# Swaps in a minibinder against a peptidyl-prolyl cis-trans isomerase

The target is a peptidyl-prolyl cis-trans isomerase from *Macrostomum lignano*.

Target sequence: MSSGLPSGWSSKVSSKTGRTYYVNDVTKETQWEVPTHPATGDGGHGRGGTVRCLHLLVKHRGSRRPSSWKEQTVTRSQEEAEALVKEFRRRIVSGEASFEQLAELESHCNSAKRGGDLGAFGRGQMQPPFEEAAFALQVGEISDLVYTDSGVHIIKRVA

Starting minibinder: QKKKEKKEKMKKFLKMIAKIIPGWRPPKFAQEEDEEMDDDVMDMMADLMPPRIIRYFYLFFSQ

In silico complex, binder last:
Amino acid sequence: MSSGLPSGWSSKVSSKTGRTYYVNDVTKETQWEVPTHPATGDGGHGRGGTVRCLHLLVKHRGSRRPSSWKEQTVTRSQEEAEALVKEFRRRIVSGEASFEQLAELESHCNSAKRGGDLGAFGRGQMQPPFEEAAFALQVGEISDLVYTDSGVHIIKRVA
Amino acid sequence: QKKKEKKEKMKKFLKMIAKIIPGWRPPKFAQEEDEEMDDDVMDMMADLMPPRIIRYFYLFFSQ
Repeated sequence: MSSGLPSGWSSKVSSKTGRTYYVNDVTKETQWEVPTHPATGDGGHGRGGTVRCLHLLVKHRGSRRPSSWKEQTVTRSQEEAEALVKEFRRRIVSGEASFEQLAELESHCNSAKRGGDLGAFGRGQMQPPFEEAAFALQVGEISDLVYTDSGVHIIKRVA
Repeated sequence: QKKKEKKEKMKKFLKMIAKIIPGWRPPKFAQEEDEEMDDDVMDMMADLMPPRIIRYFYLFFSQ
């Protein structure tokens, strides 16, 4: 009997939670949602699907959460955060530093420990300005400054 | 011990949100079942979630 899953997907039961999850047999990635389309590669060109991005976030006193692993209480102005992110972007674009290295040292998001890597995400999952900027990027491209309730970002699309 | 409690509370939150806002799914970094998933996911979610989700996050995670 067929499993009812699209081609290229497998189901497994989590040993920790007992929940069924799904494995993309091509990429070995997992998800909780029942897949609705056959397993293909990441589809790095799918505009309506997912993207994978890195980001670097600098918070300011107006951020919705003005605290981070780097600074217990963030007091800088938005203008100061902008200046920092502009300089980080300049160094990355010029080749003076890698995005991942600067994100690891300077990003206020906890993804900093992963070089800013957020993994894959789809539409509807992130703050709208972040999503809009991320889905507008070509693979390998770095965004201009992006402003969200959390602060000032730059984003690099990697898939 | 607190890491374990945060992990379980995040799972309960995501289950609740799935019932309240059908069609919203957490980003992949919040869907990891891997034991290496750290408690940083809560902070990443709090910084990246859209406004329509973050208000429930604050309500659920405040005492």

All structures and binding changes here come from computational predictions of each variant's interface, not from measurement.

## 1. R25D

R25D leaves the modelled interface essentially unchanged, so the starting design remains the template, the best design so far. This binder loop residue hydrogen-bonds to target Q125 through its backbone, and aspartate does the same, which probably explains why reversing the charge is tolerated. New contacts from binder A18 and P22 bring no evident benefit.

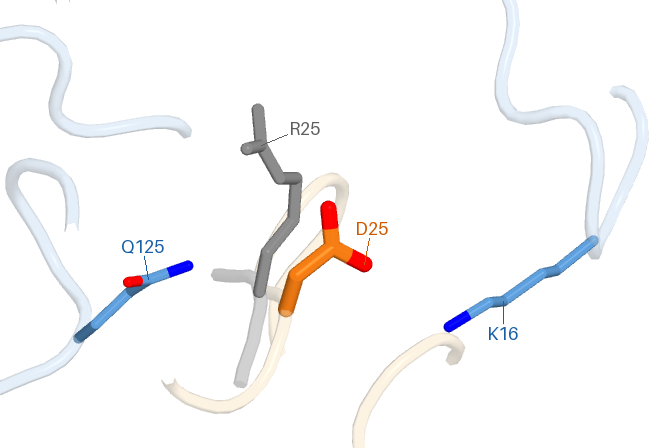
R25D with the old binder overlaid on the new pose, showing the old side chain in gray, the new one in orange and target K16 and Q125 in blue. Each close-up shows one of several predicted models, with close polar atoms joined by dashes; the text follows the consensus of the predictions, so the two can differ.

## 2. L48F

With L48F, the modelled interface deteriorates sharply. In the template, L48 on helix 2 nestles against target L118, M126 and F130, while its backbone bonds to that of target Q127. The mutant cannot be placed reliably, so its contacts are unknown. Plausibly this hydrophobic patch has room for leucine but not for a larger, rigid ring.

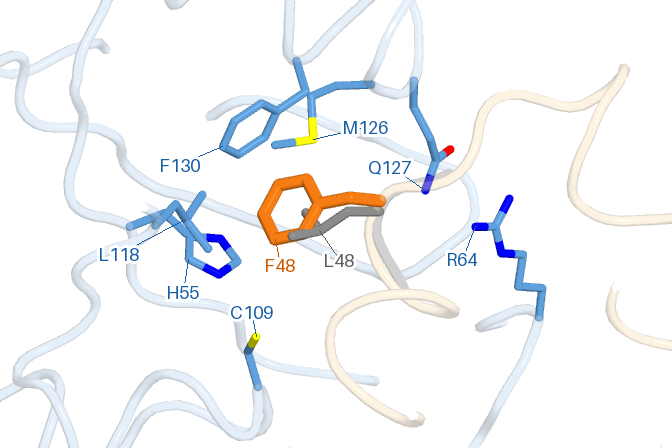
L48F overlaid on the earlier pose, among target H55, R64, C109, L118, M126, Q127 and F130.

## 3. K28R and E35F

Pairing K28R with E35F makes no appreciable difference to the modelled interface. At binder loop position 28, arginine keeps lysine's charge, its packing against target A120 and the main-chain hydrogen bond to that residue. Position 35, in helix 2, makes no lasting target contact as glutamate or phenylalanine.

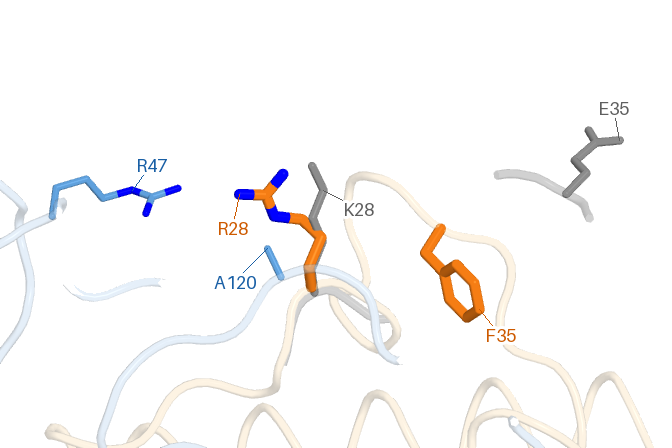
K28R and E35F with target R47 and A120, the old binder overlaid on the new pose.

## 4. E33H and D34E

The modelled interface holds level when E33H and D34E go in together. Neither of these binder loop positions engages the target consistently before or after the swaps, so there seems to be little at stake. The starting design is still the template.

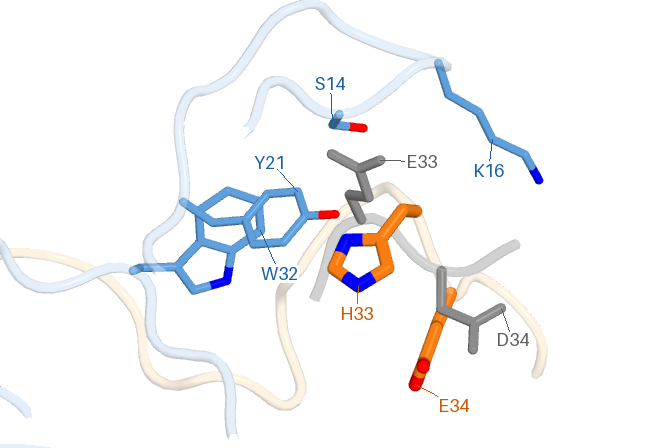
E33H and D34E, drawn with target S14, K16, Y21 and W32.

## 5. K28E and M49L

This mutant carries K28E and M49L, and the modelled interface improves, making it the new template. Binder E28 retains lysine's contacts with target A120 and adds a hydrogen bond to that residue's backbone, consistent with a carboxylate's ability to accept one from an amide. Loop residue L49 keeps the backbone bond that methionine makes to target R64.

Elsewhere, binder F29 now rests against target M126, and binder E32 forms a salt bridge with target R114. The added bond makes K28E a tempting explanation, but the swaps arrive together and neither can take the credit alone.

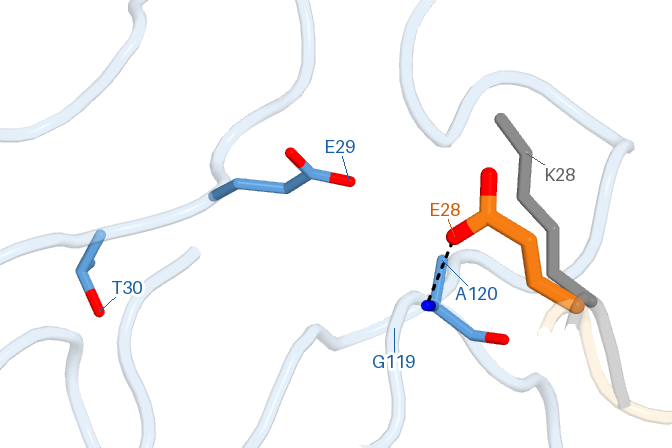
K28E beside target E29, T30, G119 and A120.

## 6. K2E

On the new template, K2E has little effect on the modelled interface and is not kept. Position 2, at the start of helix 1, has no persistent target contact with either charge. Binder F29 slips away from target M126, and binder L48 from target F130, at no apparent cost.

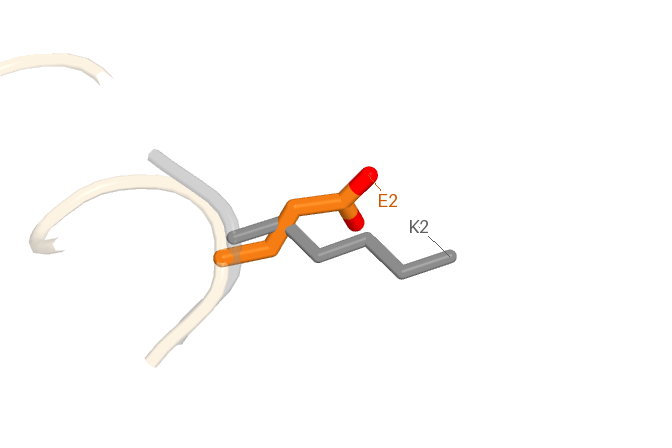
K2E with the old binder overlaid on the new pose and no target residue near enough to draw.

## 7. M44E

The modelled interface deteriorates with M44E. The template's methionine, on helix 2, lies against target N110 and S111. Glutamate keeps these contacts, reaches target C109 and forms a salt bridge with target R114. However, binder E32 loses its own bridge to that arginine, and binder D43 loses its hydrogen bond to target N110. The new ion pair may merely replace an old one, while exacting the cost of partly burying a charge.

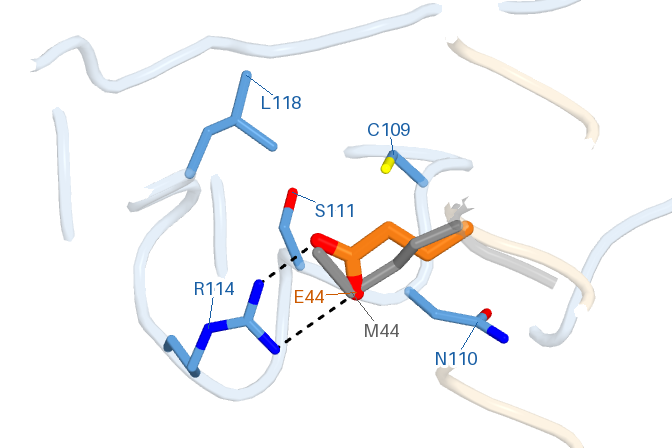
M44E with target C109, N110, S111, R114 and L118, the old binder overlaid on the new pose.

## 8. M44E and I54V

When M44E is combined with I54V, the modelled interface deteriorates severely. Binder E44 behaves as in the previous mutant, and V54 on helix 3 still leans on target R64, as isoleucine does. Because the drop is larger than with M44E alone, shortening residue 54 appears to hurt in this background. Valine may cover the arginine less fully, though the contacts do not establish that.

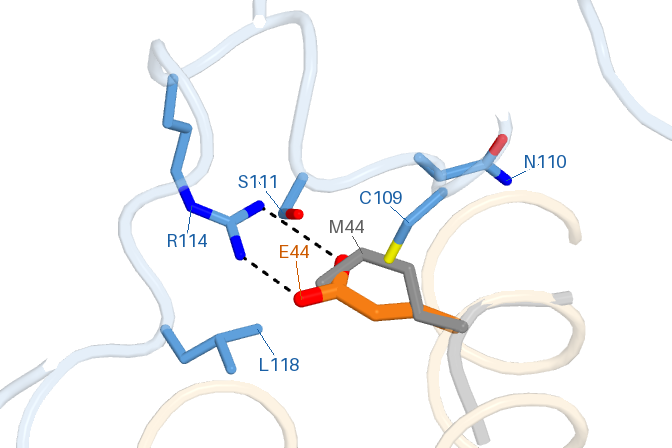
M44E in the double mutant, with target C109, N110, S111, R114 and L118 and the old binder overlaid on the new pose.

## 9. Y58R

After Y58R, the modelled interface is about as good as the template's. The tyrosine on helix 3 only grazes target R64, and the swap puts another positive charge near it. Perhaps such a peripheral side chain is solvated well enough to soften the repulsion. The bridge from binder E32 to target R114 also disappears, suggesting that it is dispensable.

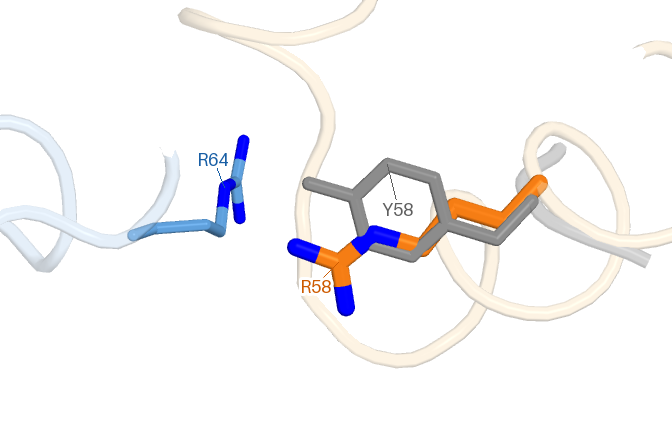
Y58R next to target R64.

## 10. I54R

I54R causes the modelled interface to deteriorate. Like isoleucine, the new arginine lies against target R64, but it now brings like charges together at a direct packing contact. A new salt bridge to target D149 apparently fails to compensate. Binder L49 also loses its backbone bond to target R64, which fits a local disturbance around that residue.

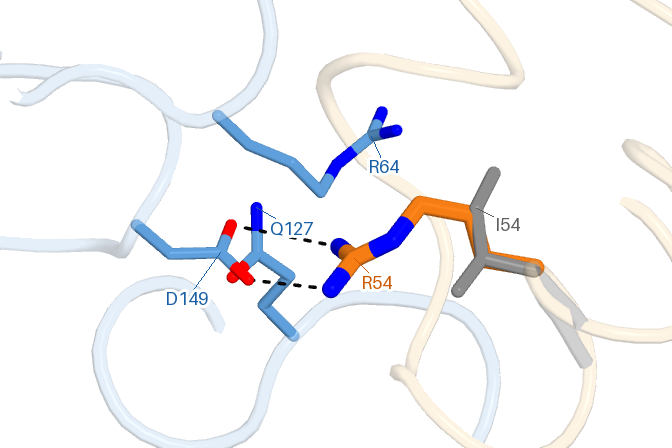
I54R with target R64, Q127 and D149, the old binder overlaid on the new pose.

## 11. D40N and D47Y

With D40N and D47Y, both on helix 2, the modelled interface deteriorates drastically. In the template, D40 forms a salt bridge with target K113 and a hydrogen bond with target N110. Binder D47 pairs with target K59 and R65, while its backbone bonds to target Q127 and S150.

No trustworthy binding pose emerges for the mutant. Removing acids that face such a basic surface is a likely cause, and tyrosine's bulk may add to it, but the two swaps' effects cannot be separated.

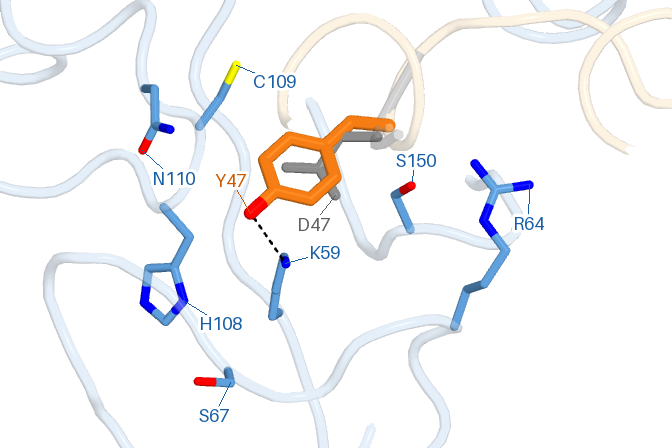
D47Y among target K59, R64, S67, H108, C109, N110 and S150.

## 12. A46E and L49M

A46E together with the reversion L49M leaves the modelled interface much as it is, and the template stands. On helix 2, E46 preserves alanine's backbone bond to target R64 and its packing against target R65, without forming a salt bridge to either. Binder M49 likewise keeps its backbone bond to target R64. Simply placing an acid near arginines does not ensure that they pair.

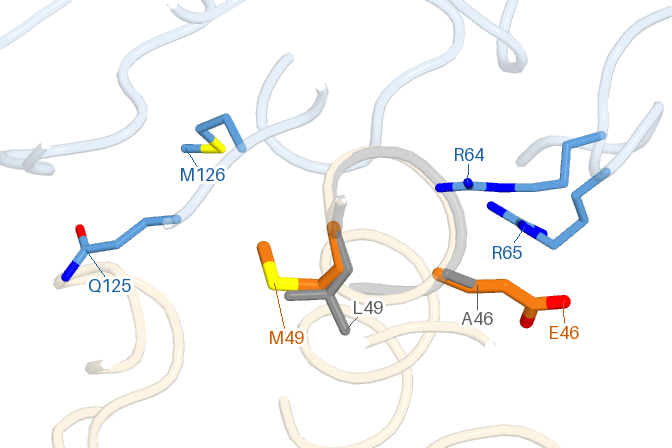
A46E and L49M with target R64, R65, Q125 and M126, the old binder overlaid on the new pose.

## 13. D43Q and P50I

The mutant bearing D43Q and P50I shows a large deterioration of the modelled interface, and its pose shifts. On helix 2, Q43 still hydrogen-bonds to target N110 but gives up aspartate's salt bridge, backbone bond and packing with target R65. In the following loop, P50 rests on target Q125 and M126; isoleucine keeps the latter contact and meets Q125 through a main-chain bond instead. The lost charge, the lost rigidity of proline, or both could be responsible.

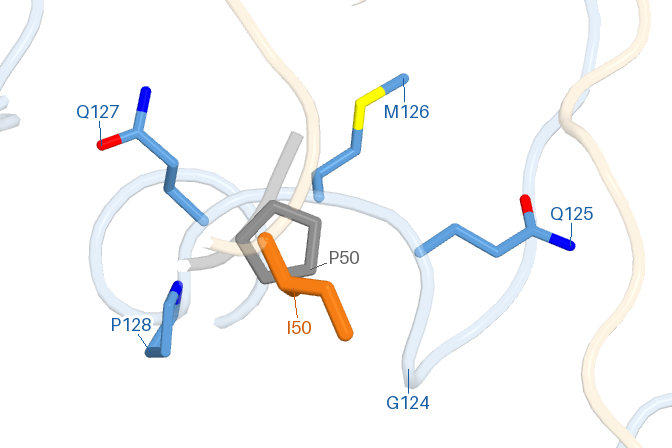
P50I alongside target G124, Q125, M126, Q127 and P128.

## 14. A18K and L49M

Here A18K accompanies L49M, and the modelled interface deteriorates. Position 18 on helix 1 has no stable target contact as either residue, and position 49 keeps its backbone bond to target R64. Some contacts fade elsewhere, including the packing of binder D43 against target R65. Since L49M is tolerated alongside A46E, suspicion falls on A18K, but it is not tested alone and the local contacts offer no explanation.

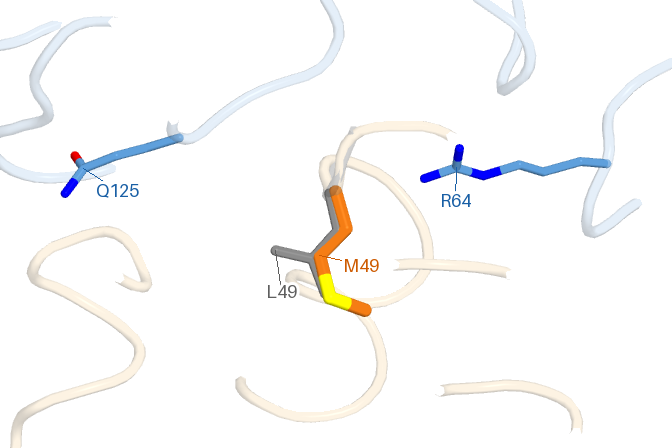
L49M near target R64 and Q125.

## 15. D39E and M44L

Introducing D39E and M44L into helix 2 makes the modelled interface deteriorate. Binder residue 39 only brushes target N110 as either acid, and L44 meets target N110 and S111 just as methionine does. Binder E32 loses its bridge to target R114, but that loss is harmless with Y58R. A preference for flexible, uncharged methionine would fit both this mutant and M44E, although D39E may contribute.

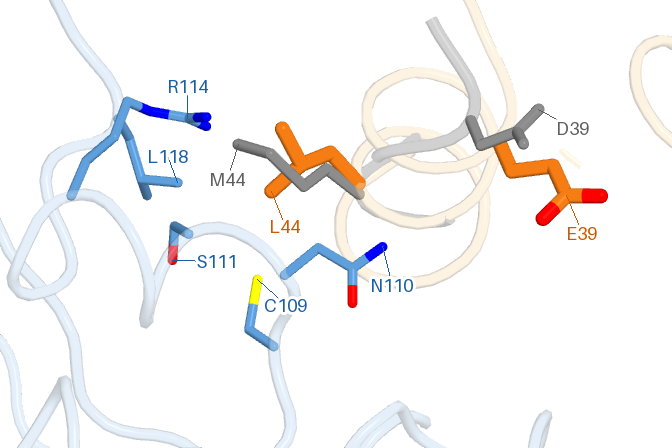
M44L and D39E with target C109, N110, S111, R114 and L118.

## 16. D38V

With D38V, the modelled interface improves greatly, and this mutant becomes the template. Neither aspartate nor valine at this helix 2 position makes a sustained target contact. The binder's loop even sheds interactions, those of W24 and P26 with target Q125 and of P27 with target M126, so the contacts do not explain the gain. One possibility is that removing a charge from a very acidic stretch eases repulsion within the binder and steadies the helix.

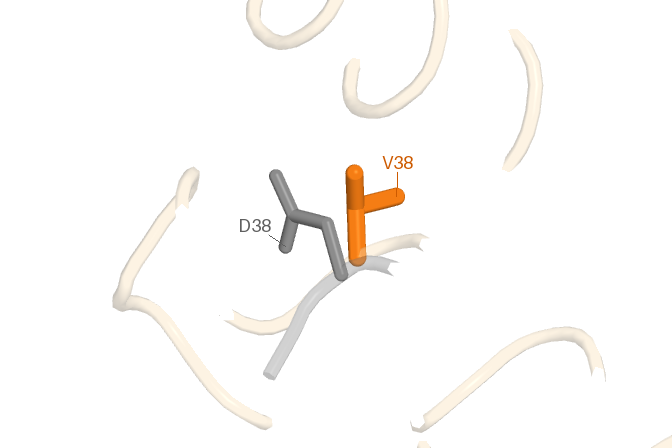
D38V, with no target residue close enough to be shown.

## The final design

The best design overall carries K28E, M49L and D38V. Its modelled interface is far better than the starting design's and is predicted with confidence.

Final sequence: QKKKEKKEKMKKFLKMIAKIIPGWRPPEFAQEEDEEMVDDVMDMMADLLPPRIIRYFYLFFSQ

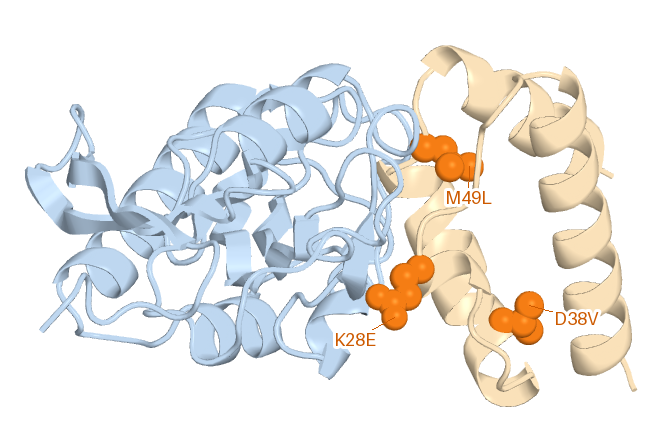
The whole final complex, with the target in pale blue, the binder in pale orange and the side chains changed by K28E, D38V and M49L as orange spheres.

## What this target wants from a binder

The predictions favor a helix that presents acids to the target's basic residues: binder D40 to target K113, D43 to target R65, and D47 to target K59 and R65. Beside them, they favor nonpolar side chains of particular shape: methionine at 44 against target N110 and S111, leucine at 48 against target L118 and M126, proline at 50 against target Q125 and M126, and isoleucine at 54 against target R64. The case for the acids and the proline rests on their contacts and on paired swaps.

Binder positions 25, 28, 46 and 49 hydrogen-bond through the backbone and accept more than one side chain, with E28 and L49 preferred as a pair. Away from the contact surface, valine is strongly favored over aspartate at 38.

For predicted binding, the things to avoid in the binder are an aromatic ring at 48, glutamate at 44, arginine at 54 and probably a shorter side chain there too. Replacing the paired aspartates or P50 also looks risky, and a new salt bridge is no reason by itself to give up a well-fitting nonpolar contact.